Student: The target is PLAT domain-containing protein 2, from flowering plants: MATNSDVALAEQKCTYTINVKTGTRADSGTDAIIGIVLADKSGDYIEIKDLVSWGGKMPAGHDYFENGNLDIFSGTERWLPGPVCLMRLNSDNSGYKPGWYVEYVDVTKSKTGSVSEHQLFTVEQWLAVDEPPYQLYAERSV

The starting design is an 86-residue minibinder: NNVVEALSEALFAAKEKMLMKMLQAWLQKFMEFLQSGDANDEEALEELMEEGTSIMGMFKIQRFFRAQNKEMNRQLQRRRRKRRRQ

Computed backbone of the complex, before any changes:
């Protein structure tokens, strides 16, 4: 018989806090639109097409994804039943010098009355057409 | 561009083939479990079902990522054509 937790999972929301560290090497920063997909092992996922508009938490006037930044994003999305174990960053390659070197993504999934779940994704990769590995995305799993 | 797209598609095909092998292995394991004396072992059944769910979940997410790559490549081609006209 189906449990109440199965029904509640389909309707639940939670807060995701996503911290993104841009590298310090030359031209690491980007003005491109950066999105992310977060998934659990069952393949359930949330898609954030534009991190800045979705939940940028830096002060007004802040230049997101500039060289050396640690940018903080937070927003409400559906609750993933399992722990976040897979992420994929995407760049739309827009803007001047759109290449981006990202060091890590740190994800916290939290819900009132529950212990927060935390996952660090080490990336250390260009998202750029002109730097190895010549791709505008990065996928990481744990 | 065509080379990058072809490589990306070959990598996705390889991932899908690997997942198909994992699914086939899981199905064989599941059938052997049903025929065994362990079929009433609820913990063993739960672990086996979680493995199968995970394999199916990986198919789902890989196909989604492939679709994202195709859309990204389409957008890049549109911008290159637009820049050549200017």

Where do they meet?

Tutor: The binder's second helix lies across target strands and their adjoining loops. Binder Ile61, Phe64 and Phe65 cover a hydrophobic patch formed by target Val37, Ala39, Tyr45 and Leu86. Further along, binder Gln68 and Asn69 meet a polar area around target Arg88, while Lys15 reaches over from the binder's first helix. All the structures and outcomes we discuss are computed predictions, plausible but untested by experiment.

Student: Does changing binder glutamate 50 to aspartate make a worse binder than the starting design?

Tutor: No, it is predicted to bind about the same. Glu50 only grazes target Lys41, whereas the shorter aspartate forms a salt bridge with it. Binder Arg79 also gains a salt bridge to target Asp92, but binder Ser54 and Lys60 lose contacts, perhaps offsetting the gains. The starting design stays.

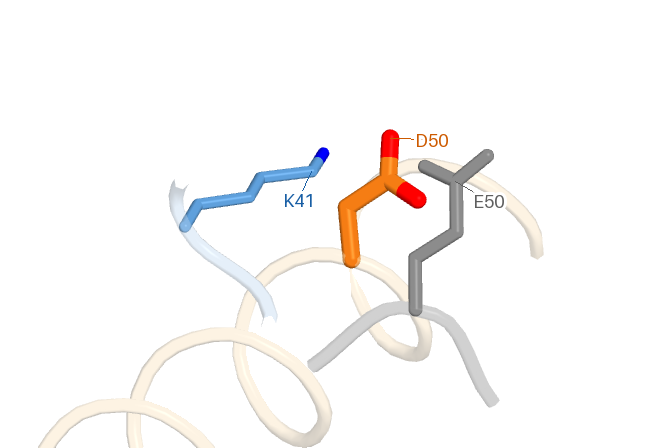
Glutamate 50 to aspartate beside target Lys41, with the old side chain gray, the new one orange and target residues blue. Each close-up shows one of several predicted models, with close polar atoms joined by dashes; some don't hold up in repeat predictions, and the text doesn't count them.

Student: Is binding lost on changing binder serine 54 to alanine?

Tutor: No, predicted binding is preserved. Alanine lacks the hydroxyl that hydrogen-bonds to the backbone of target Lys41, so that bond appears dispensable. With no gain, the substitution is left behind.

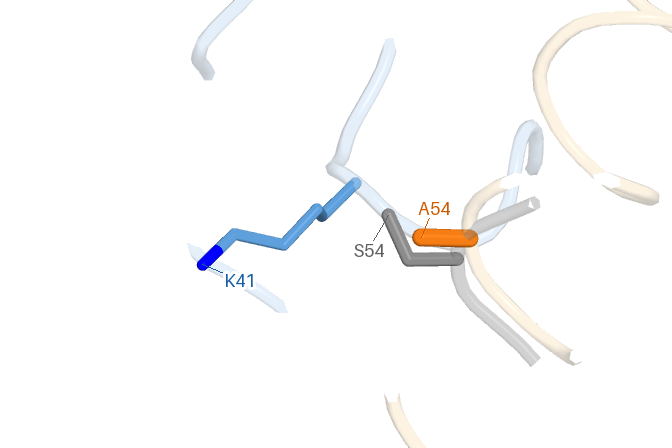
Serine 54 to alanine, beside target Lys41.

Student: Is binder glutamate 50 to threonine better, worse or a tie?

Tutor: A predicted tie, so glutamate stays. Threonine makes no lasting contact with the target, and the hydrogen bond from binder Ser54 disappears again. Position 50 seems too peripheral for its charge to matter much.

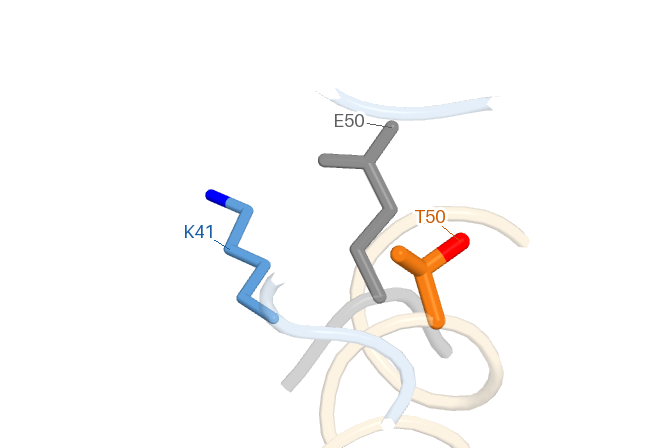
Glutamate 50 to threonine, near target Lys41.

Student: Is binding better after changing binder glutamine 68 to asparagine, or not?

Tutor: It is predicted to be far worse. Gln68 hydrogen-bonds to target Glu47 and Arg88 and rests against that arginine. Asparagine has the same amide on a shorter chain and may not reach them, though the variant has no reliable modelled placement to confirm this.

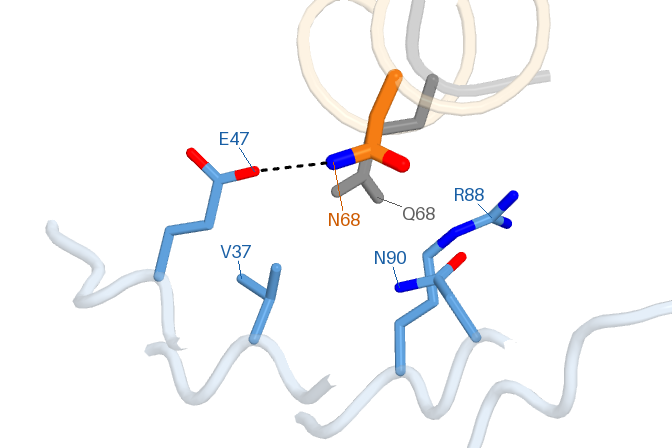
Glutamine 68 to asparagine, among target Val37, Glu47, Arg88 and Asn90.

Student: With binder glutamine 68 to arginine, does the variant still hold on as well?

Tutor: No, it is expected to hold on less well. Arginine forms a salt bridge with target Glu47 but gives up the contacts with target Arg88, whose positive charge may repel it. The salt bridge from binder Lys15 to target Glu139 also goes, as does the contact of binder Phe65 with target Leu86.

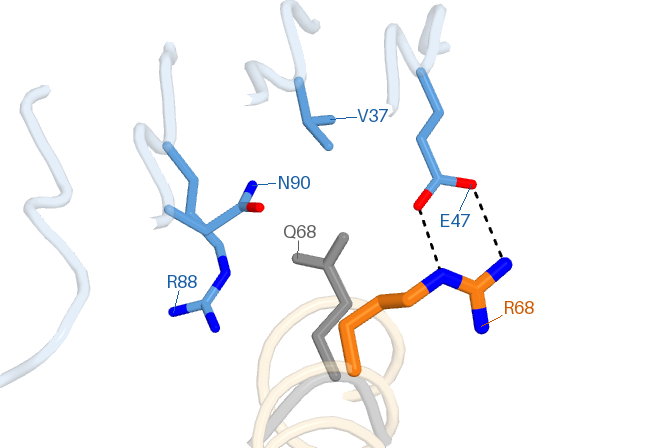
Glutamine 68 to arginine, with target Glu47 and Arg88.

Student: Relative to the best design so far, does binder glutamine 68 to serine give tighter or looser binding?

Tutor: Far looser, in the prediction. The binder's position becomes uncertain. Serine is polar but probably too short to span target Glu47 and Arg88, so glutamine stays.

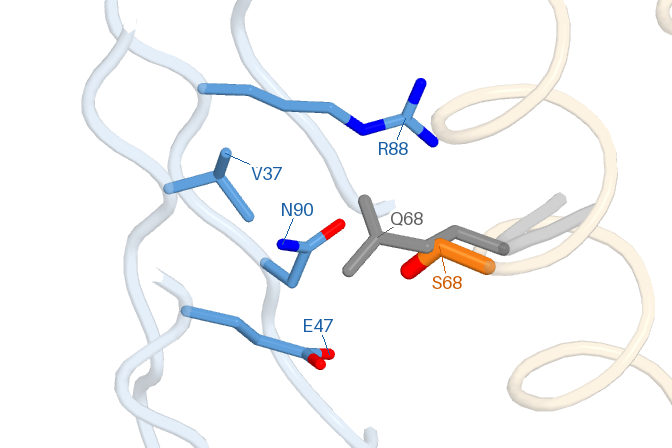
Glutamine 68 to serine, with target Glu47 and Arg88.

Student: Does binder isoleucine 61 to tyrosine make a worse binder?

Tutor: Yes, predicted binding is far worse. Ile61 nestles against target Ala39, Tyr45 and Leu86, while the variant finds no convincing fit. A large ring tipped with a hydroxyl probably overfills this hydrophobic spot.

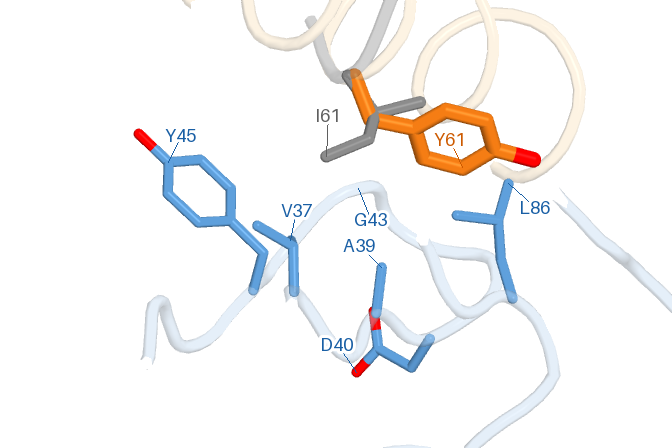
Isoleucine 61 to tyrosine, among target Val37, Ala39, Tyr45 and Leu86.

Student: Is binding lost when binder phenylalanine 64 to valine comes together with glutamine 68 to tyrosine?

Tutor: Yes, predicted binding declines sharply. Phe64 lies against target Val37, Tyr45 and Glu47, beside the hydrogen bonds of binder Gln68. With both replaced, no dependable arrangement emerges, and this variant alone cannot apportion the blame. Neither substitution is kept.

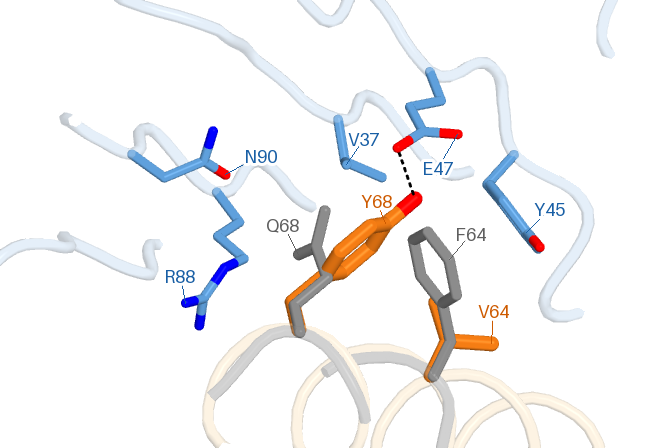
Phenylalanine 64 to valine and glutamine 68 to tyrosine, with target Val37, Tyr45, Glu47 and Arg88.

Student: How would you tag binder asparagine 69 to glutamate: better, worse or tie?

Tutor: A tie, as computed. A hydrogen bond to target Arg88 becomes a salt bridge, and contact with target Tyr137 persists. However, binder Gln68 trades its hydrogen bond to Arg88 for one to target Asn90, and the positive binder Lys15 now sits near that arginine. These effects may cancel, and asparagine stays.

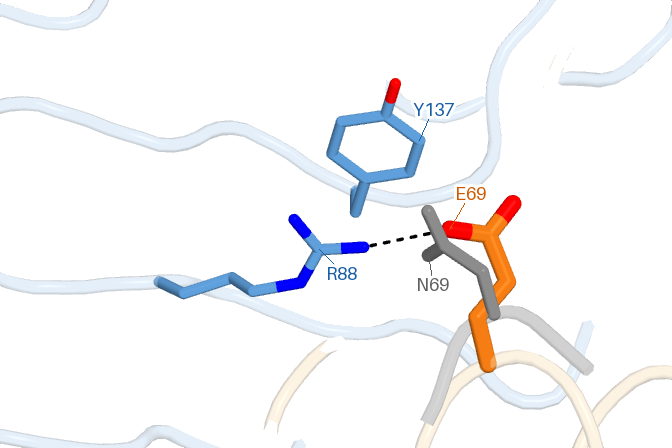
Asparagine 69 to glutamate, with target Arg88 and Tyr137.

Student: Does binding improve with binder glycine 57 to arginine?

Tutor: No, it is predicted to be much worse. Gly57 just brushes target Lys41, Ser42 and Gly43, and the variant cannot be placed with confidence. Having no side chain may be what lets the helix sit close to this turn.

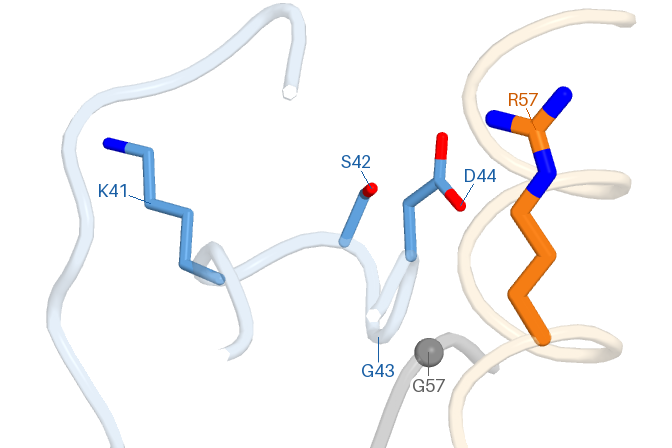
Glycine 57 to arginine, beside target Lys41, Ser42, Gly43 and Asp44.

Student: Does the variant with binder arginine 79 to glutamine hold on as well as before?

Tutor: Yes, and it is predicted to hold on better. Glutamine keeps arginine's hydrogen bond to the backbone of target Asp92, and also hydrogen-bonds to and leans against target Asn93. A shorter, neutral amide seems to fit this polar loop more closely. Binder Gln68 gains a hydrogen bond to target Asn90 as well. This becomes the best design so far, and Gln79 is carried forward.

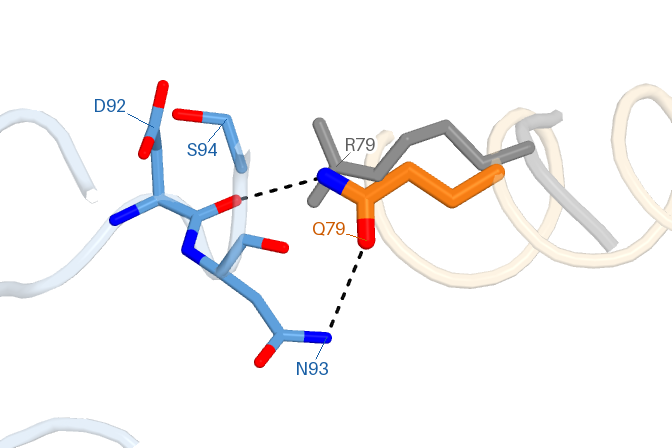
Arginine 79 to glutamine, beside target Asp92, Asn93 and Ser94.

Student: Against that design, is binder serine 8 to alanine tighter or looser?

Tutor: Neither; predicted affinity is about the same. Both side chains merely skim target Tyr137 from the first helix. Binder Met72 loses touch with target Asn90 at no evident cost, and serine stays.

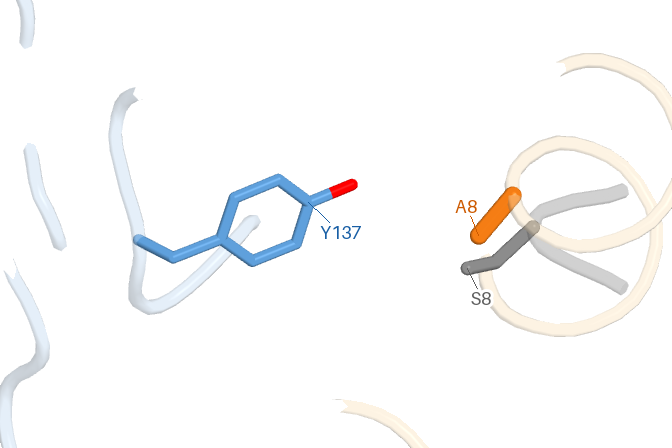
Serine 8 to alanine, near target Tyr137.

Student: Is the binder worse with its glutamine 68 to tyrosine substitution alone?

Tutor: Yes, it is predicted to bind far worse. The ring rests against target Glu47 and Asn90, but glutamine's hydrogen bonds to them and to target Arg88 are gone. Bulk apparently cannot replace that network. This substitution could be enough to explain the earlier result with binder Val64.

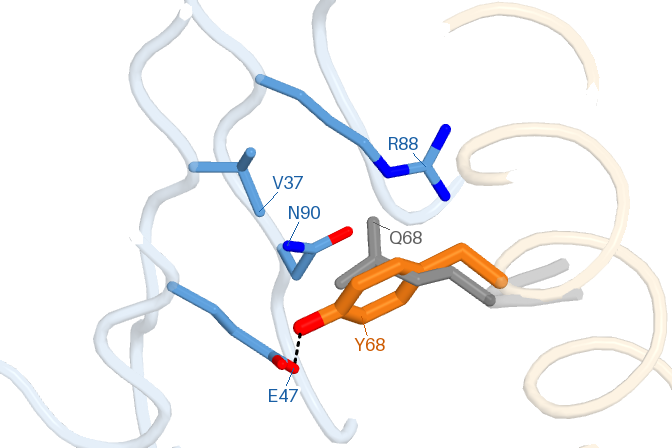
Glutamine 68 to tyrosine, with target Glu47, Arg88 and Asn90.

Student: Is binding lost with binder phenylalanine 64 to methionine plus arginine 83 to histidine?

Tutor: Yes, modelled binding declines. Methionine still meets target Val37 and Tyr45 but no longer Glu47, while histidine gives up arginine's faint contact with target Asn93 and Gly95. Binder Gln79 also stops leaning on Asn93. Losing the broad ring is a plausible cause, but the substitutions are not separated, and both are dropped.

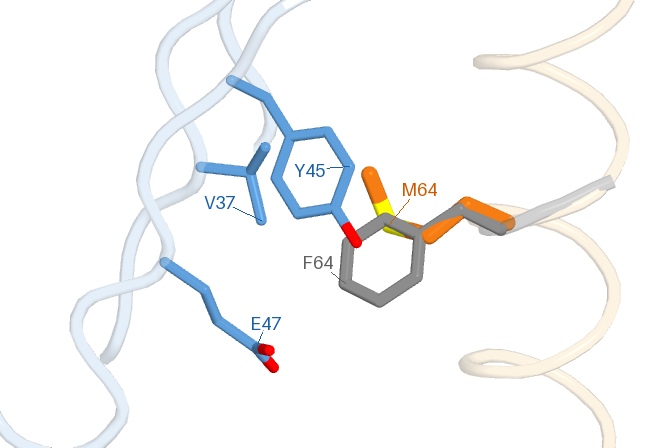
Phenylalanine 64 to methionine, with target Val37, Tyr45 and Glu47.

Student: Better, worse or tie for binder glycine 57 to glutamine?

Tutor: Worse, by a large predicted margin. Where glycine sits lightly against the turn at target Ser42, glutamine leaves the binder with no trustworthy placement. Since this neutral residue fares as badly as arginine, crowding is a likelier cause than charge.

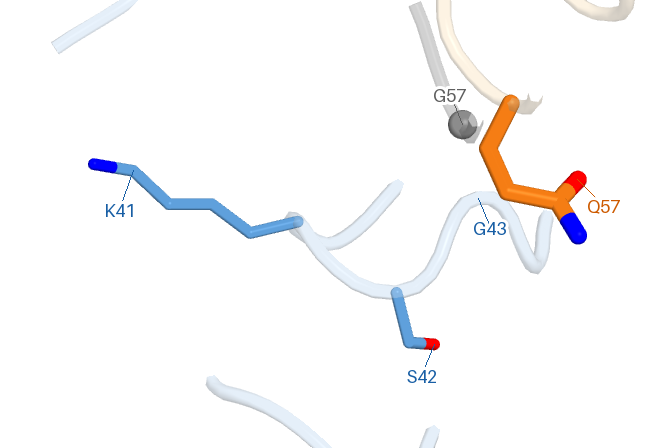
Glycine 57 to glutamine, beside target Lys41, Ser42 and Gly43.

Student: Is binding better after binder lysine 15 to arginine together with alanine 25 to serine, or not?

Tutor: Better, yes, according to the prediction. Both lie in the first helix. Arg15 keeps lysine's salt bridge with target Glu139, and position 25 has no stable target contact before or after. The contacts do not explain the gain, and neither substitution can take sole credit. Both are carried into the new best design so far.

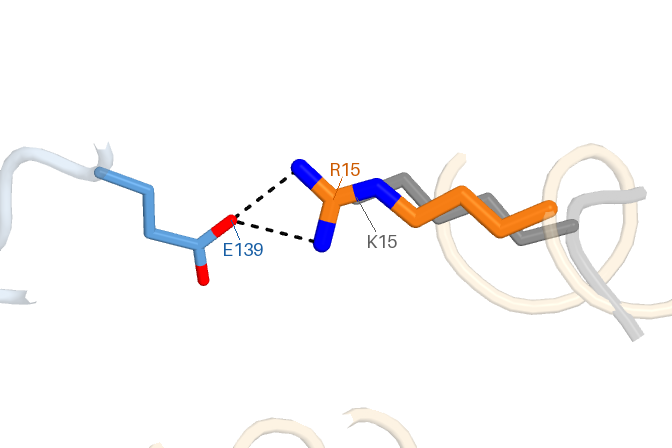
Lysine 15 to arginine, beside target Glu139.

Student: Does that design hold on as well with binder glutamine 68 to methionine?

Tutor: No, its predicted hold is weaker. Methionine lies against target Val37 and Arg88 but cannot reproduce the amide's hydrogen bonds. Its similar length and flexibility may explain why it costs less than the short or aromatic replacements.

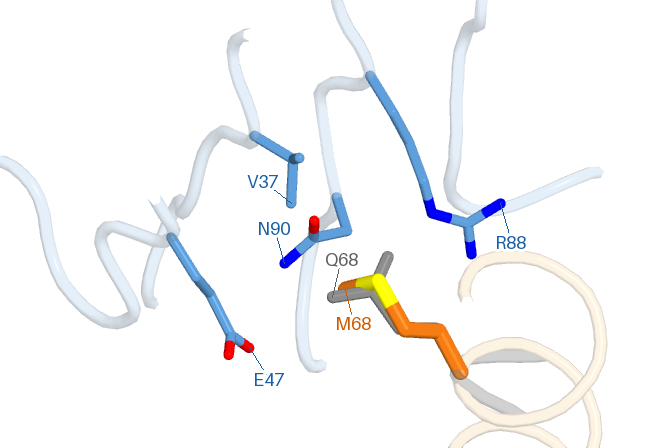
Glutamine 68 to methionine, among target Val37, Glu47, Arg88 and Asn90.

Student: Is binder threonine 53 to glutamine, combined with glutamine 68 to methionine, tighter or looser than the best design so far?

Tutor: Looser, as modelled. Either residue at position 53 only grazes target Ser42 here, and Met68 again exchanges hydrogen bonds for nonpolar contact. Methionine alone is already worse, so it probably accounts for the decline. Neither is kept.

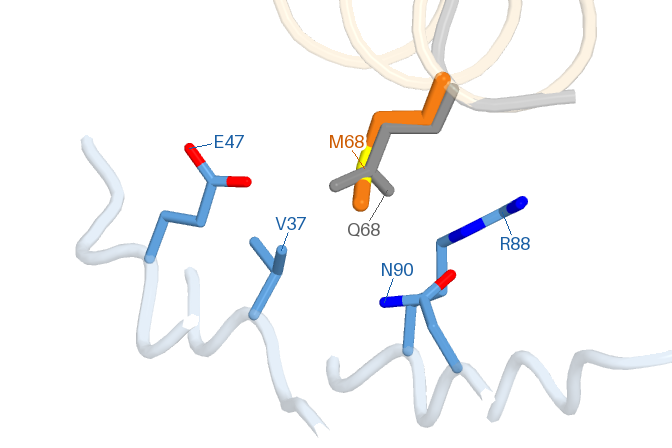
Glutamine 68 to methionine in the paired variant, with target Val37, Glu47, Arg88 and Asn90.

Student: Does binder phenylalanine 64 to valine, on its own, make a worse binder?

Tutor: Yes, it is predicted to bind worse. The smaller valine touches target Tyr45 but no longer reaches Val37 or Glu47. Binder Val3 and Val4 pick up contacts around target Tyr134 and Val129, apparently without making up the loss. Phenylalanine stays.

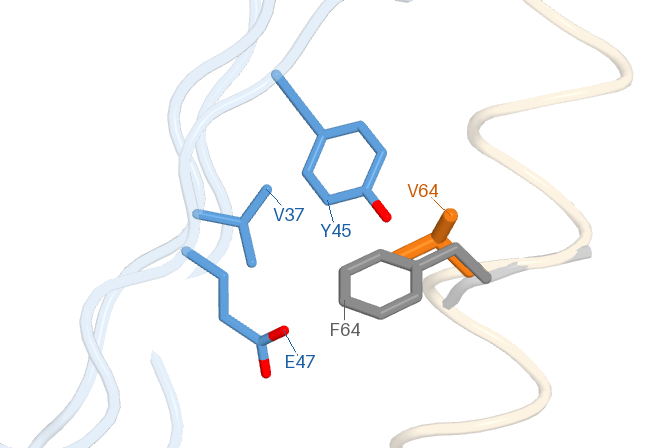
Phenylalanine 64 to valine, with target Val37, Tyr45 and Glu47.

Student: Which design is best overall?

Tutor: The one carrying arginine 79 to glutamine, lysine 15 to arginine and alanine 25 to serine. It is predicted to bind far better than the starting design, with a confidently modelled interface. Its sequence is: NNVVEALSEALFAAREKMLMKMLQSWLQKFMEFLQSGDANDEEALEELMEEGTSIMGMFKIQRFFRAQNKEMNRQLQRQRRKRRRQ

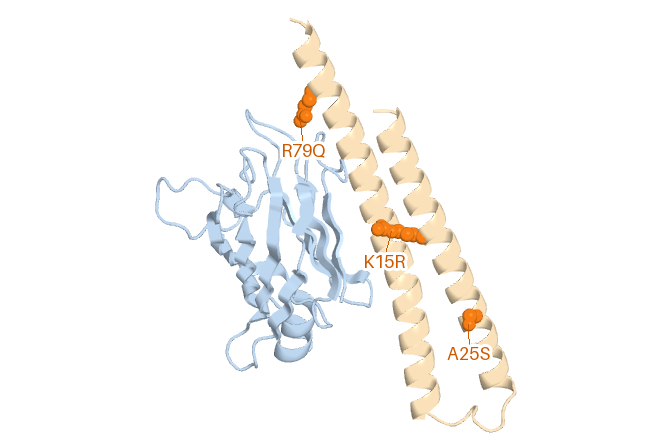
The final complex, with the target pale blue, the binder pale orange and the substituted Arg15, Ser25 and Gln79 side chains as orange spheres.

Student: So what does this target want from a binder?

Tutor: The predictions favor a helix with a closely fitted hydrophobic face next to a polar network. On the binder, that means compact, branched Ile61 and aromatic Phe64 over the patch around target Val37 and Tyr45, then Gln68, whose amide reaches target Glu47, Arg88 and Asn90. Binder Phe65, Met72 and Leu76 extend the nonpolar contact, although no variant tests them.

Toward the ends of that face, they favor glycine at binder position 57, against the turn at target Ser42, and glutamine at position 79, against target Asp92 and Asn93. A positive side chain at binder position 15 pairs with target Glu139, with the evidence for arginine coming only alongside binder Ser25. Binder positions 8, 50, 54 and 69 tolerate the substitutions tried without benefiting.

The predictions argue against long side chains at binder position 57, a bulky ring at 61, a small side chain at 64, and replacing Gln68 with something shorter, positively charged, aromatic or nonpolar.